The target is an NFACT RNA-binding domain-containing protein from a viral metagenome, possibly just one domain of it.

Target sequence: MKKIPRYIESLKSDVIFEVGENAEENFQIIDHSVFTPDDLWFHVQGFSSCHVIAKIHGMELTKKQIHQVVTQGCMLAKQYSRYSYMVNLVVIYTKIKNIKKTDIVGRVYSKEVKSRIL

Starting nanobody, numbered sequentially along the chain: QVQLQESGGGLVQPGGSLRLSCSASGSLSSMKVVGWYRQALGKQRELVANIFSNGITYYIDSVKGRFTISRDNAKNMVYLQMNSLKPEDTAVYFCNAERPFLGPGSDGDDYWGQGTQVTVSS

Modelled complex:
């Protein structure tokens, strides 16, 4: 599992992002986030890819700060995907509390998702 | 479930050519992207080339101009023509196909072959 700091200019500080490197780590991220339900989860829409978590639970963030965090999380989700070379890749994101495991390791059910096209 | 089977690997001299084939037991026309990956001994599996359902192709820099990916949906076949082979191309080559999941899930259906060995050596 990778832990990647990204500087958020409007916050004047780093936010830590976690990146799962396989299906087992992707599920472990979800298990460990039960105490941090307001962290943000990111994934490339509809393709096998890593799960990315922005560790922001408990932070009081403005709309501008959230937007910059989302930008970084989406860029990381694309960067670590098999399709990082594509234009117009769709990345979805939501609070991790909206994610539930399925019977297939690494596949989740998500609700309340938002998206960015990169 | 779709099964992928690679063939056409073997031993070839530097500068030689090989054509890899991948047959699918189901419809390739439903696959958004099909590709070839390779894994050299002691290394991680890496992308070589992808071909998308709209015909767009992508190649990693080290194979550009030497390798050509193609697909024949009517025959459920994917090909990798490999020219000007170098010792650094020595690896197990895997066929891959992915059908995007269009529902609320996170992943698509991802299929892999068992691999075929390519060895470039004198």
């Amino acid at each position: 599992m990778k832990k990647i700091p990204r500087y958020i200019e409007s916050l004047k500080s780093d936010v830590i992002f976690e990146v799962g490197e396989n299906a087992e780590e992707n599920f472990q991220i979800i298990d460990h986030s039960v105490f941090t339900p307001d962290d943000l989860w990111f994934h490339v829409q509809g393709f096998s890819s890593c799960h990315v978590i922005a560790k922001i639970h408990g932070m009081e963030l403005t709309k501008k700060q959230i937007h910059q965090v989302v930008t970084q999380g989406c860029m990381l989700a694309k960067q670590y995907s098999r399709y990082s070379y594509m234009v117009n890749l769709v990345v979805i994101y939501t609070k991790i509390k909206n994610i539930k495991k399925t019977d297939i390791v690494g596949r989740v059910y998500s609700k309340e998702v938002k998206s960015r096209i990169l | 479930q779709v099964q992928l089977q690679e063939s056409g690997g073997g031993l070839v001299q530097p500068g030689g050519s090989l054509r890899l084939s991948c047959s699918a037991s189901g419809s390739l026309s439903s696959m958004k992207v099909v590709g070839w990956y390779r894994q050299a001994l002691g290394k991680q599996r890496e992308l070589v080339a992808n071909i998308f359902s709209n015909g767009i192709t992508y190649y990693i820099d080290s194979v550009k101009g030497r390798f050509t990916i193609s697909r024949d949906n009517a025959k459920n076949m994917v090909y990798l023509q490999m020219n000007s082979l170098k010792p650094e191309d020595t690896a197990v080559y895997f066929c891959n196909a992915e059908r995007p999941f269009l529902g609320p899930g996170s992943d698509g259906d991802d299929y892999w072959g068992q691999g075929t060995q390519v060895t470039v050596s004198s």

All structures and binding outcomes here are predictions from modeled complexes, not measurements.

## Positions 101 and 103

What happens when the binder's CDR3 loop takes Phe101 to Tyr and Gly103 to Glu? By the model, this variant is more likely to bind than the start, and it becomes the reference, the design that subsequent changes build on.

Tyr101 keeps phenylalanine's backbone hydrogen bond to the target's Gly46 and also rests against its Arg107. Gly103 had no lasting contact, whereas Glu103 hydrogen-bonds to the side chain and backbone of the target's Ser110. Either addition could explain the gain.

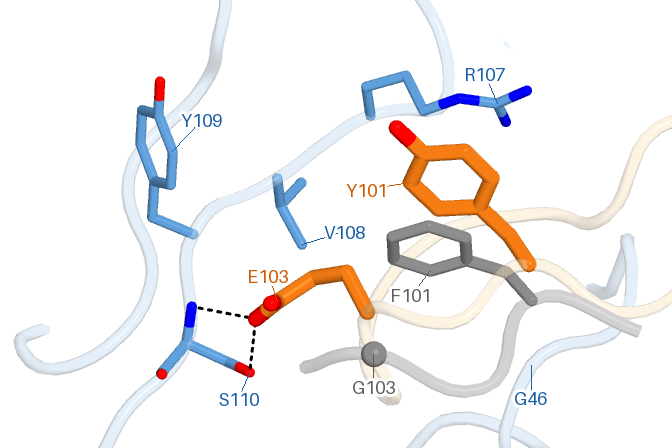
Phe101 to Tyr and Gly103 to Glu, with old side chains gray, new ones orange, and target residues including Gly46, Arg107 and Ser110 blue. Each close-up shows one of several predicted models, with close polar atoms joined by dashes; the description keeps to bonds found in a majority of the models.

## Positions 96 and 108

How does CDR3 respond to Asn96 to Ile with Gly108 to Ser? The model finds binding far less likely, so the reference stays.

No reliable pose emerges. Asn96 hydrogen-bonded to the target's Arg82, which isoleucine's side chain cannot do. Gly108 bonded through its backbone to the target's Gly46 and Ser48, an approach that may leave little room for a side chain.

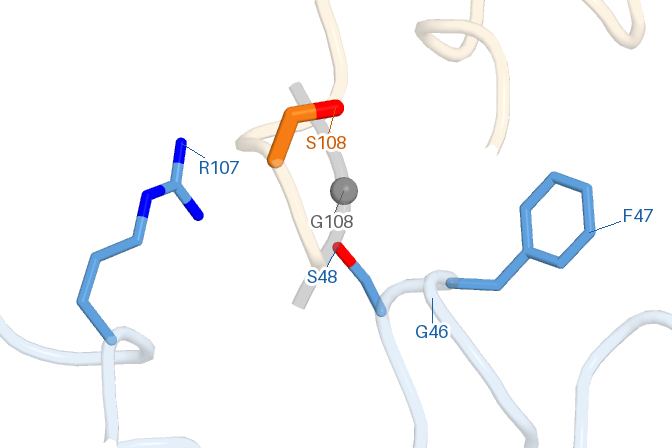
Gly108 to Ser, laid onto the reference pose near the target's Gly46, Phe47 and Ser48.

## Positions 98 and 110

What if two CDR3 acids trade lengths, Glu98 to Asp and Asp110 to Glu? The variant is less likely to bind, by the model, and is set aside.

Both keep their salt bridges to the target's Arg82, and Asp98 still hydrogen-bonds to its Ser48 and Tyr83. But the shorter acid no longer lies against the target's Phe47, nor does the binder's Pro100, and the binder's Tyr101 and Gly108 lose their backbone bonds to the target's Gly46. New contacts from the binder's Tyr37 to Arg82 and Phe52 to Phe47 apparently do not compensate. Reach seems to matter as well as charge.

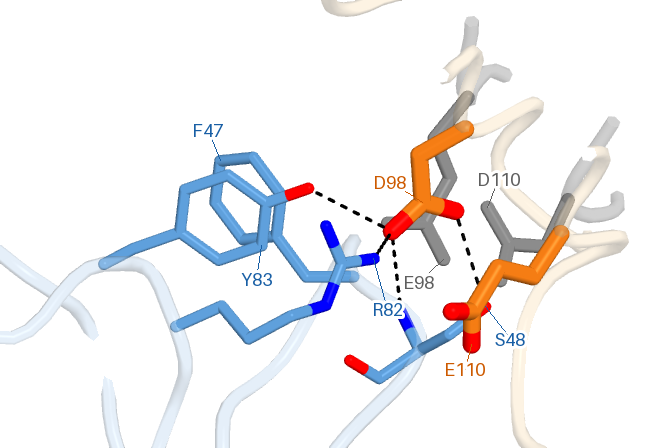
Glu98 to Asp and Asp110 to Glu beside the target's Phe47, Ser48, Arg82 and Tyr83.

## Positions 34 and 50

What comes of Val34 to Ala in CDR1 and Asn50 to Ser in CDR2? Binding becomes more likely in the model, and this variant is the new reference.

Ser50 preserves asparagine's hydrogen bond to the target's Tyr85, while neither residue at 34 touches the target consistently. Smaller side chains might help the loops settle, but the contacts do not explain the gain.

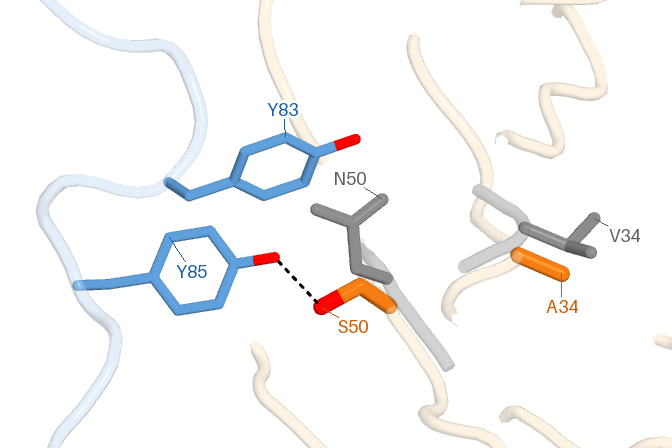
Val34 to Ala and Asn50 to Ser, with the target's Tyr83 and Tyr85.

## Positions 106 and 107

Where do Ser106 to Thr and Asp107 to His, both in CDR3, lead? To a variant that the model rates far less likely to bind, and that is not kept.

It has no dependable placement. Ser106 lay against the target's Arg107 and hydrogen-bonded to the backbone of its Val108. The binder's Asp107 hydrogen-bonded to the target's His43, nestled against Ser48 and Gly106, and made backbone bonds to Gly106 and Arg107. Threonine's branch or histidine's ring could crowd this close fit.

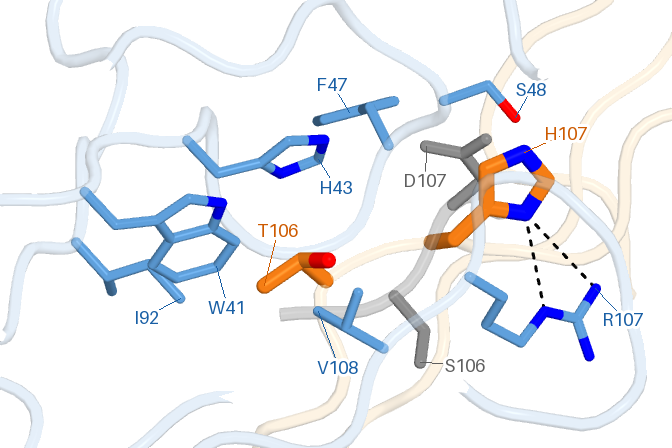
Ser106 to Thr and Asp107 to His near the target's His43, Ser48, Arg107 and Val108.

## Positions 105 and 107

How does the same stretch take Gly105 to Trp and Asp107 to Pro? Predicted binding is far less likely, and the reference holds.

The model cannot settle on a complex. Both original residues hydrogen-bonded to the target's His43, Gly105 through its backbone. Tryptophan adds great bulk, while proline removes the acid and the backbone NH and stiffens the loop. Either could disturb the bonding.

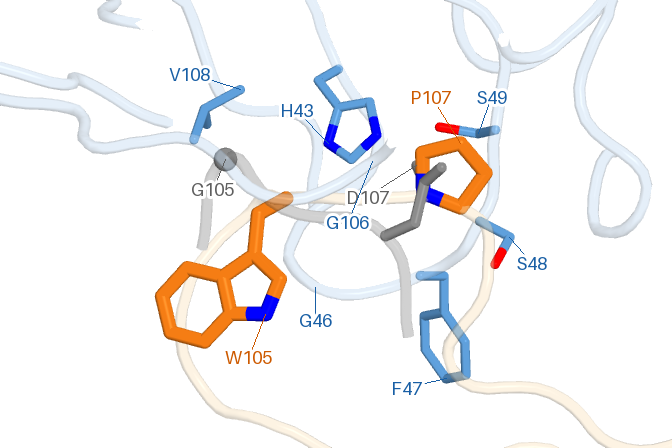
Gly105 to Trp and Asp107 to Pro, overlaid on the reference pose near the target's His43, Ser48 and Gly106.

## Positions 33 and 101

What about Val33 to Met in CDR1 with Tyr101 to Gln? The model judges this pair much less likely to bind, so neither change stays.

Val33 sat against the target's Tyr83, and Tyr101 against its Arg107. Methionine is longer and more flexible than valine, and glutamine has no ring to offer arginine. With the pose uncertain, these remain possible explanations.

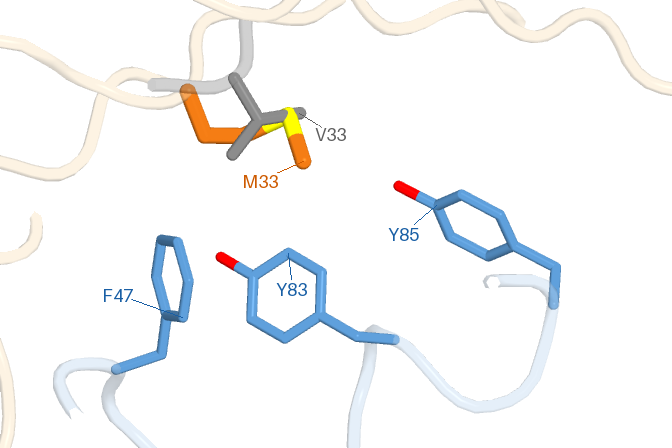
Val33 to Met beside the target's Phe47, Tyr83 and Tyr85.

## Positions 52 and 108

What is the effect of Phe52 to Trp in CDR2 and Gly108 to Phe? The variant is far less likely to bind, according to the model, and is dropped.

No convincing arrangement is found. Phe52 fitted against the target's Tyr85 and Met86, where a larger ring may not sit as well. If serine at 108 was already too large for the approach to the target's Gly46 and Ser48, phenylalanine would be more so.

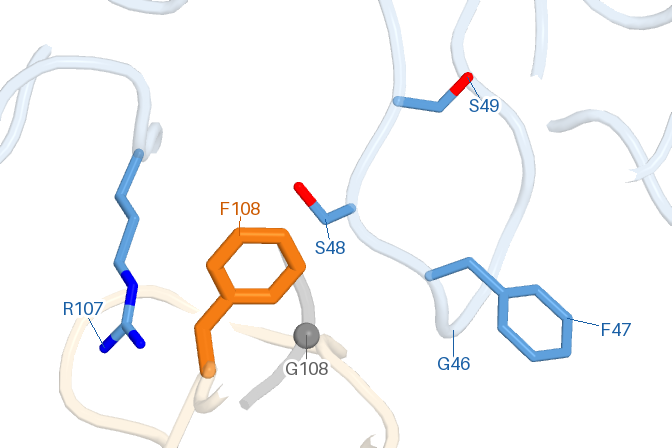
Gly108 to Phe near the target's Gly46, Phe47 and Ser48.

## Positions 50 and 106

What follows from Ser50 to Arg and Ser106 to Tyr? Modeled binding becomes much less likely, leaving the reference in place.

The binder is not placed with any certainty. Serine and asparagine at 50 both hydrogen-bond to the target's Tyr85, but arginine may overshoot it. Tyrosine at 106, like threonine, keeps a hydroxyl yet may not fit beside the target's Arg107 and Val108.

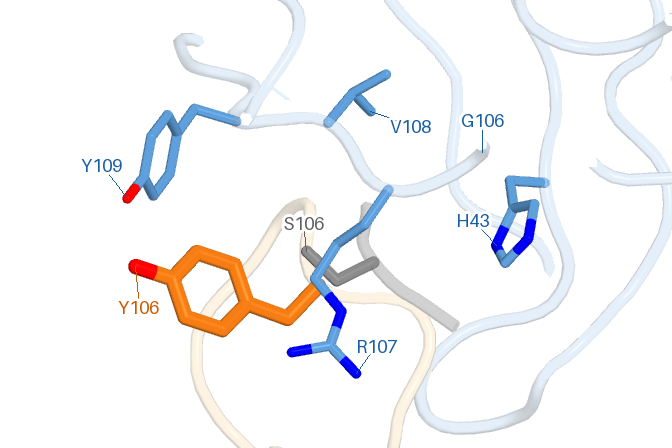
Ser106 to Tyr among the target's His43, Arg107, Val108 and Tyr109.

## Positions 56 and 102

How do Ile56 to Thr in CDR2 and Leu102 to Lys in CDR3 fare? The model makes this variant more likely to bind, and it takes over as the reference.

Neither position keeps a steady contact with the target, before or after. Both changes replace a greasy side chain with a polar one, which could suit exposure to water, but the contacts offer no explanation.

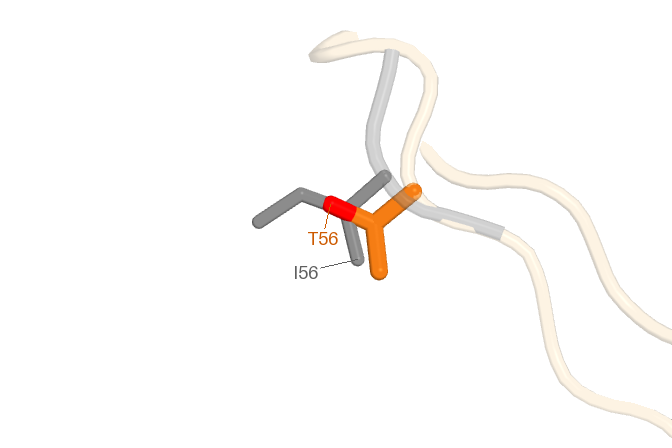
Ile56 to Thr, with no target residue close enough to draw.

## Positions 96 and 107

What does pairing Asn96 to Trp with Asp107 to Thr do? By the model, the variant is far less likely to bind, and the reference is unchanged.

Its pose is unresolved. Tryptophan, like isoleucine, lacks the amide with which Asn96 bonded to the target's Arg82. Threonine is small and polar, but may be a poor substitute for a carboxylate facing the target's His43.

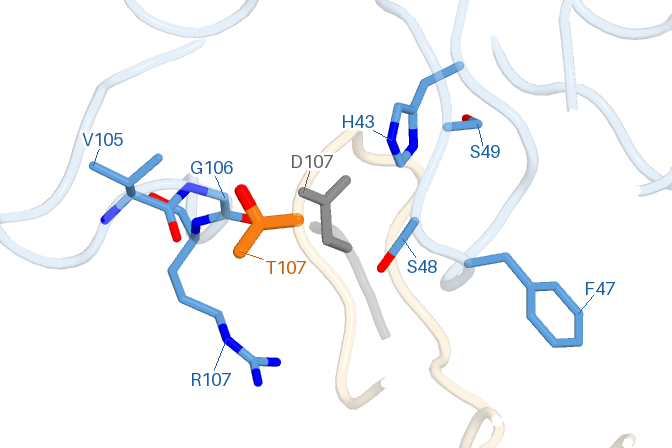
Asp107 to Thr, placed on the reference pose near the target's His43, Ser48 and Gly106.

## Positions 58 and 110

What if Tyr58 to Asp in CDR2 accompanies Asp110 to Gln? Binding is predicted to be far less likely, and both changes are discarded.

No trustworthy complex results. Tyr58 leaned on the target's Tyr85, and aspartate offers no comparable flat surface. Asp110 touched the target's Ser48 and formed a salt bridge with Arg82, a pairing that glutamate retained but neutral glutamine cannot.

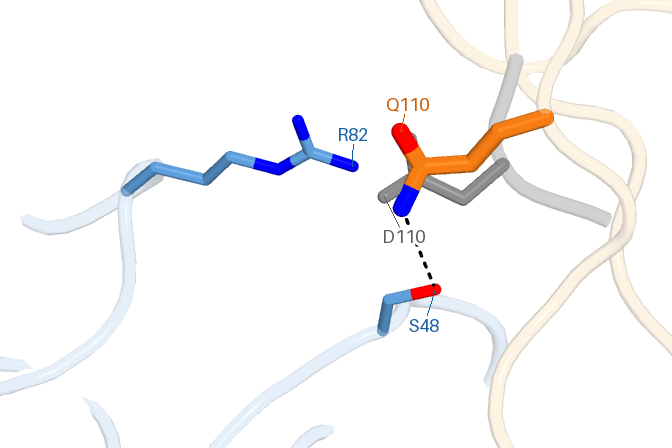
Asp110 to Gln beside the target's Ser48 and Arg82.

## Positions 103 and 107

How does CDR3 handle the aromatic pair Glu103 to Phe and Asp107 to Tyr? The model considers it much less likely to bind, so the reference remains.

The docking is uncertain. Phenylalanine cannot make Glu103's side-chain bonds to the target's Ser110, and tyrosine probably needs more room than aspartate had between the target's Ser48 and Gly106.

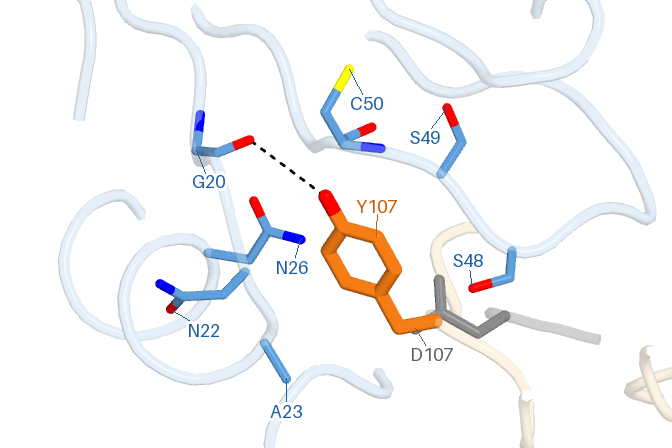
Asp107 to Tyr near the target's Asn22, Asn26, Ser48 and Ser49.

## Positions 101 and 107

And if Tyr101 to Leu is the partner of Asp107 to Tyr? This variant is far less likely to bind in the model and is not carried forward.

There is no firm pose to inspect. Leucine, like glutamine, removes the ring that met the target's Arg107. Since the binder also loses its own Asp107, the cost of leucine alone is unknown.

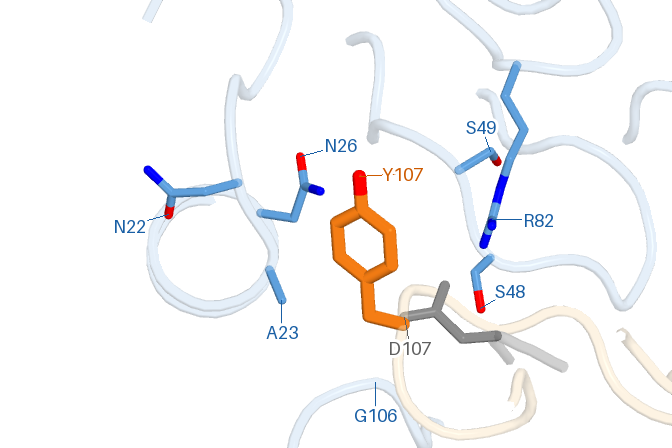
Asp107 to Tyr, superposed on the reference pose near the target's Ser48, Arg82 and Gly106.

## Positions 98 and 105

What do the amides Glu98 to Gln and Gly105 to Asn bring? A far lower predicted likelihood of binding, so the reference stands.

The model finds no clear binding mode. Glutamine has glutamate's length but not the charge for a salt bridge to the target's Arg82. Asparagine may restrict the backbone shape that let Gly105 bond to the target's His43.

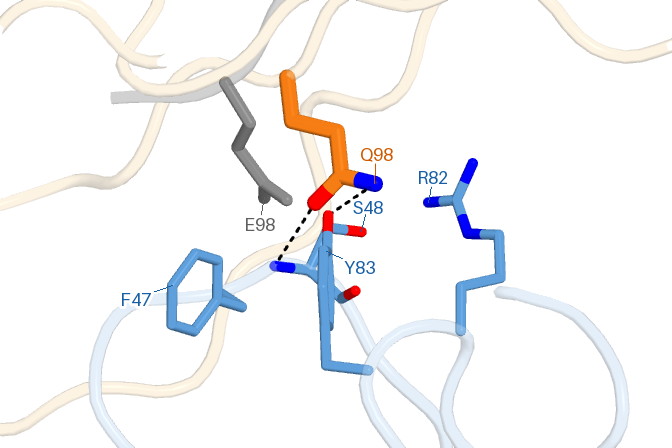
Glu98 to Gln among the target's Phe47, Ser48, Arg82 and Tyr83.

## Positions 98 and 107

What results from Glu98 to Ala with Asp107 to Tyr? Binding is much less likely, by the model, and the variant is left behind.

Its placement is unreliable. Alanine has neither the reach nor the polar groups with which Glu98 engaged the target's Phe47, Ser48, Arg82 and Tyr83. Tyrosine at 107 also removes the acid facing the target's His43.

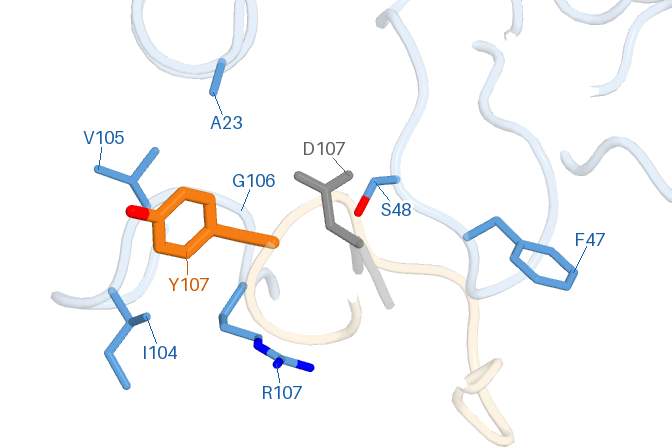
Asp107 to Tyr, set on the reference pose near the target's Phe47, Ser48 and Gly106.

## Positions 32 and 108

How does Lys32 to Phe in CDR1 combine with Gly108 to Phe? The model rates the variant far less likely to bind, and the reference is retained.

No credible pose appears. Lys32 lay along the target's Phe47, where a ring might be suitable, but any benefit could be masked by crowding at 108, where every replacement of glycine accompanies a large drop.

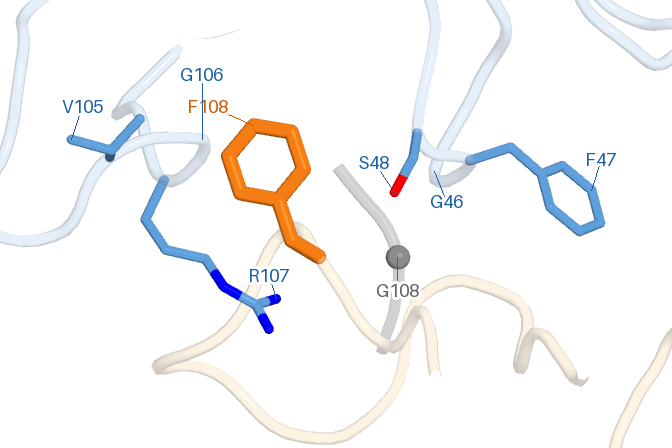
Gly108 to Phe, mapped onto the reference pose near the target's Gly46, Phe47 and Ser48.

## What the predictions favor

The best design carries Val34 to Ala, Asn50 to Ser, Ile56 to Thr, Phe101 to Tyr, Leu102 to Lys and Gly103 to Glu. By the model, it is far more likely to bind than the start, with a moderately confident interface.

Final sequence: QVQLQESGGGLVQPGGSLRLSCSASGSLSSMKVAGWYRQALGKQRELVASIFSNGTTYYIDSVKGRFTISRDNAKNMVYLQMNSLKPEDTAVYFCNAERPYKEPGSDGDDYWGQGTQVTVSS

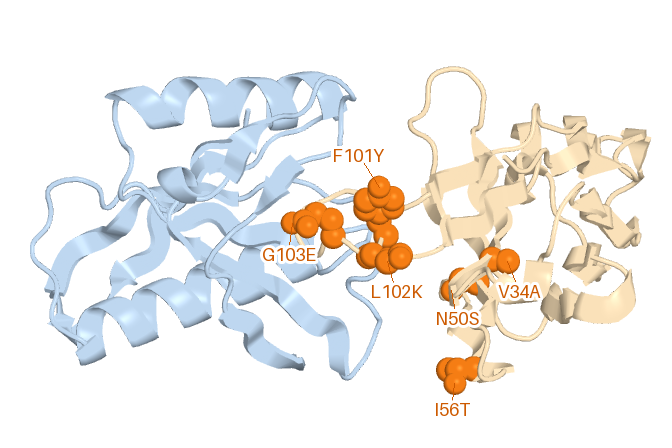
The final complex, with the target pale blue, the binder pale orange and the changed side chains as orange spheres.

Because changes come in pairs, the preferences at single positions are inferences. CDR3 carries most of the interface. The predictions favor compact residues from Gly105 to Gly108, especially Asp107, bonding closely with the target's His43, Gly46, Ser48 and Gly106 to Val108. They favor Glu98 and Asp110, supported by Asn96, at the target's Arg82, and retain Asp109 opposite its Arg107. A ring at 101 suits that same arginine, and Glu103 suits the target's Ser110.

Outside CDR3, the binder's Val33 meets the target's Tyr83, while Phe52, Tyr58 and a small hydrogen-bonding residue at 50 surround its Tyr85. Polar residues at 56 and 102 appear welcome. The predictions argue against adding bulk from 105 to 108, neutralizing or resizing the acids that face Arg82, and removing the rings that rest against the target.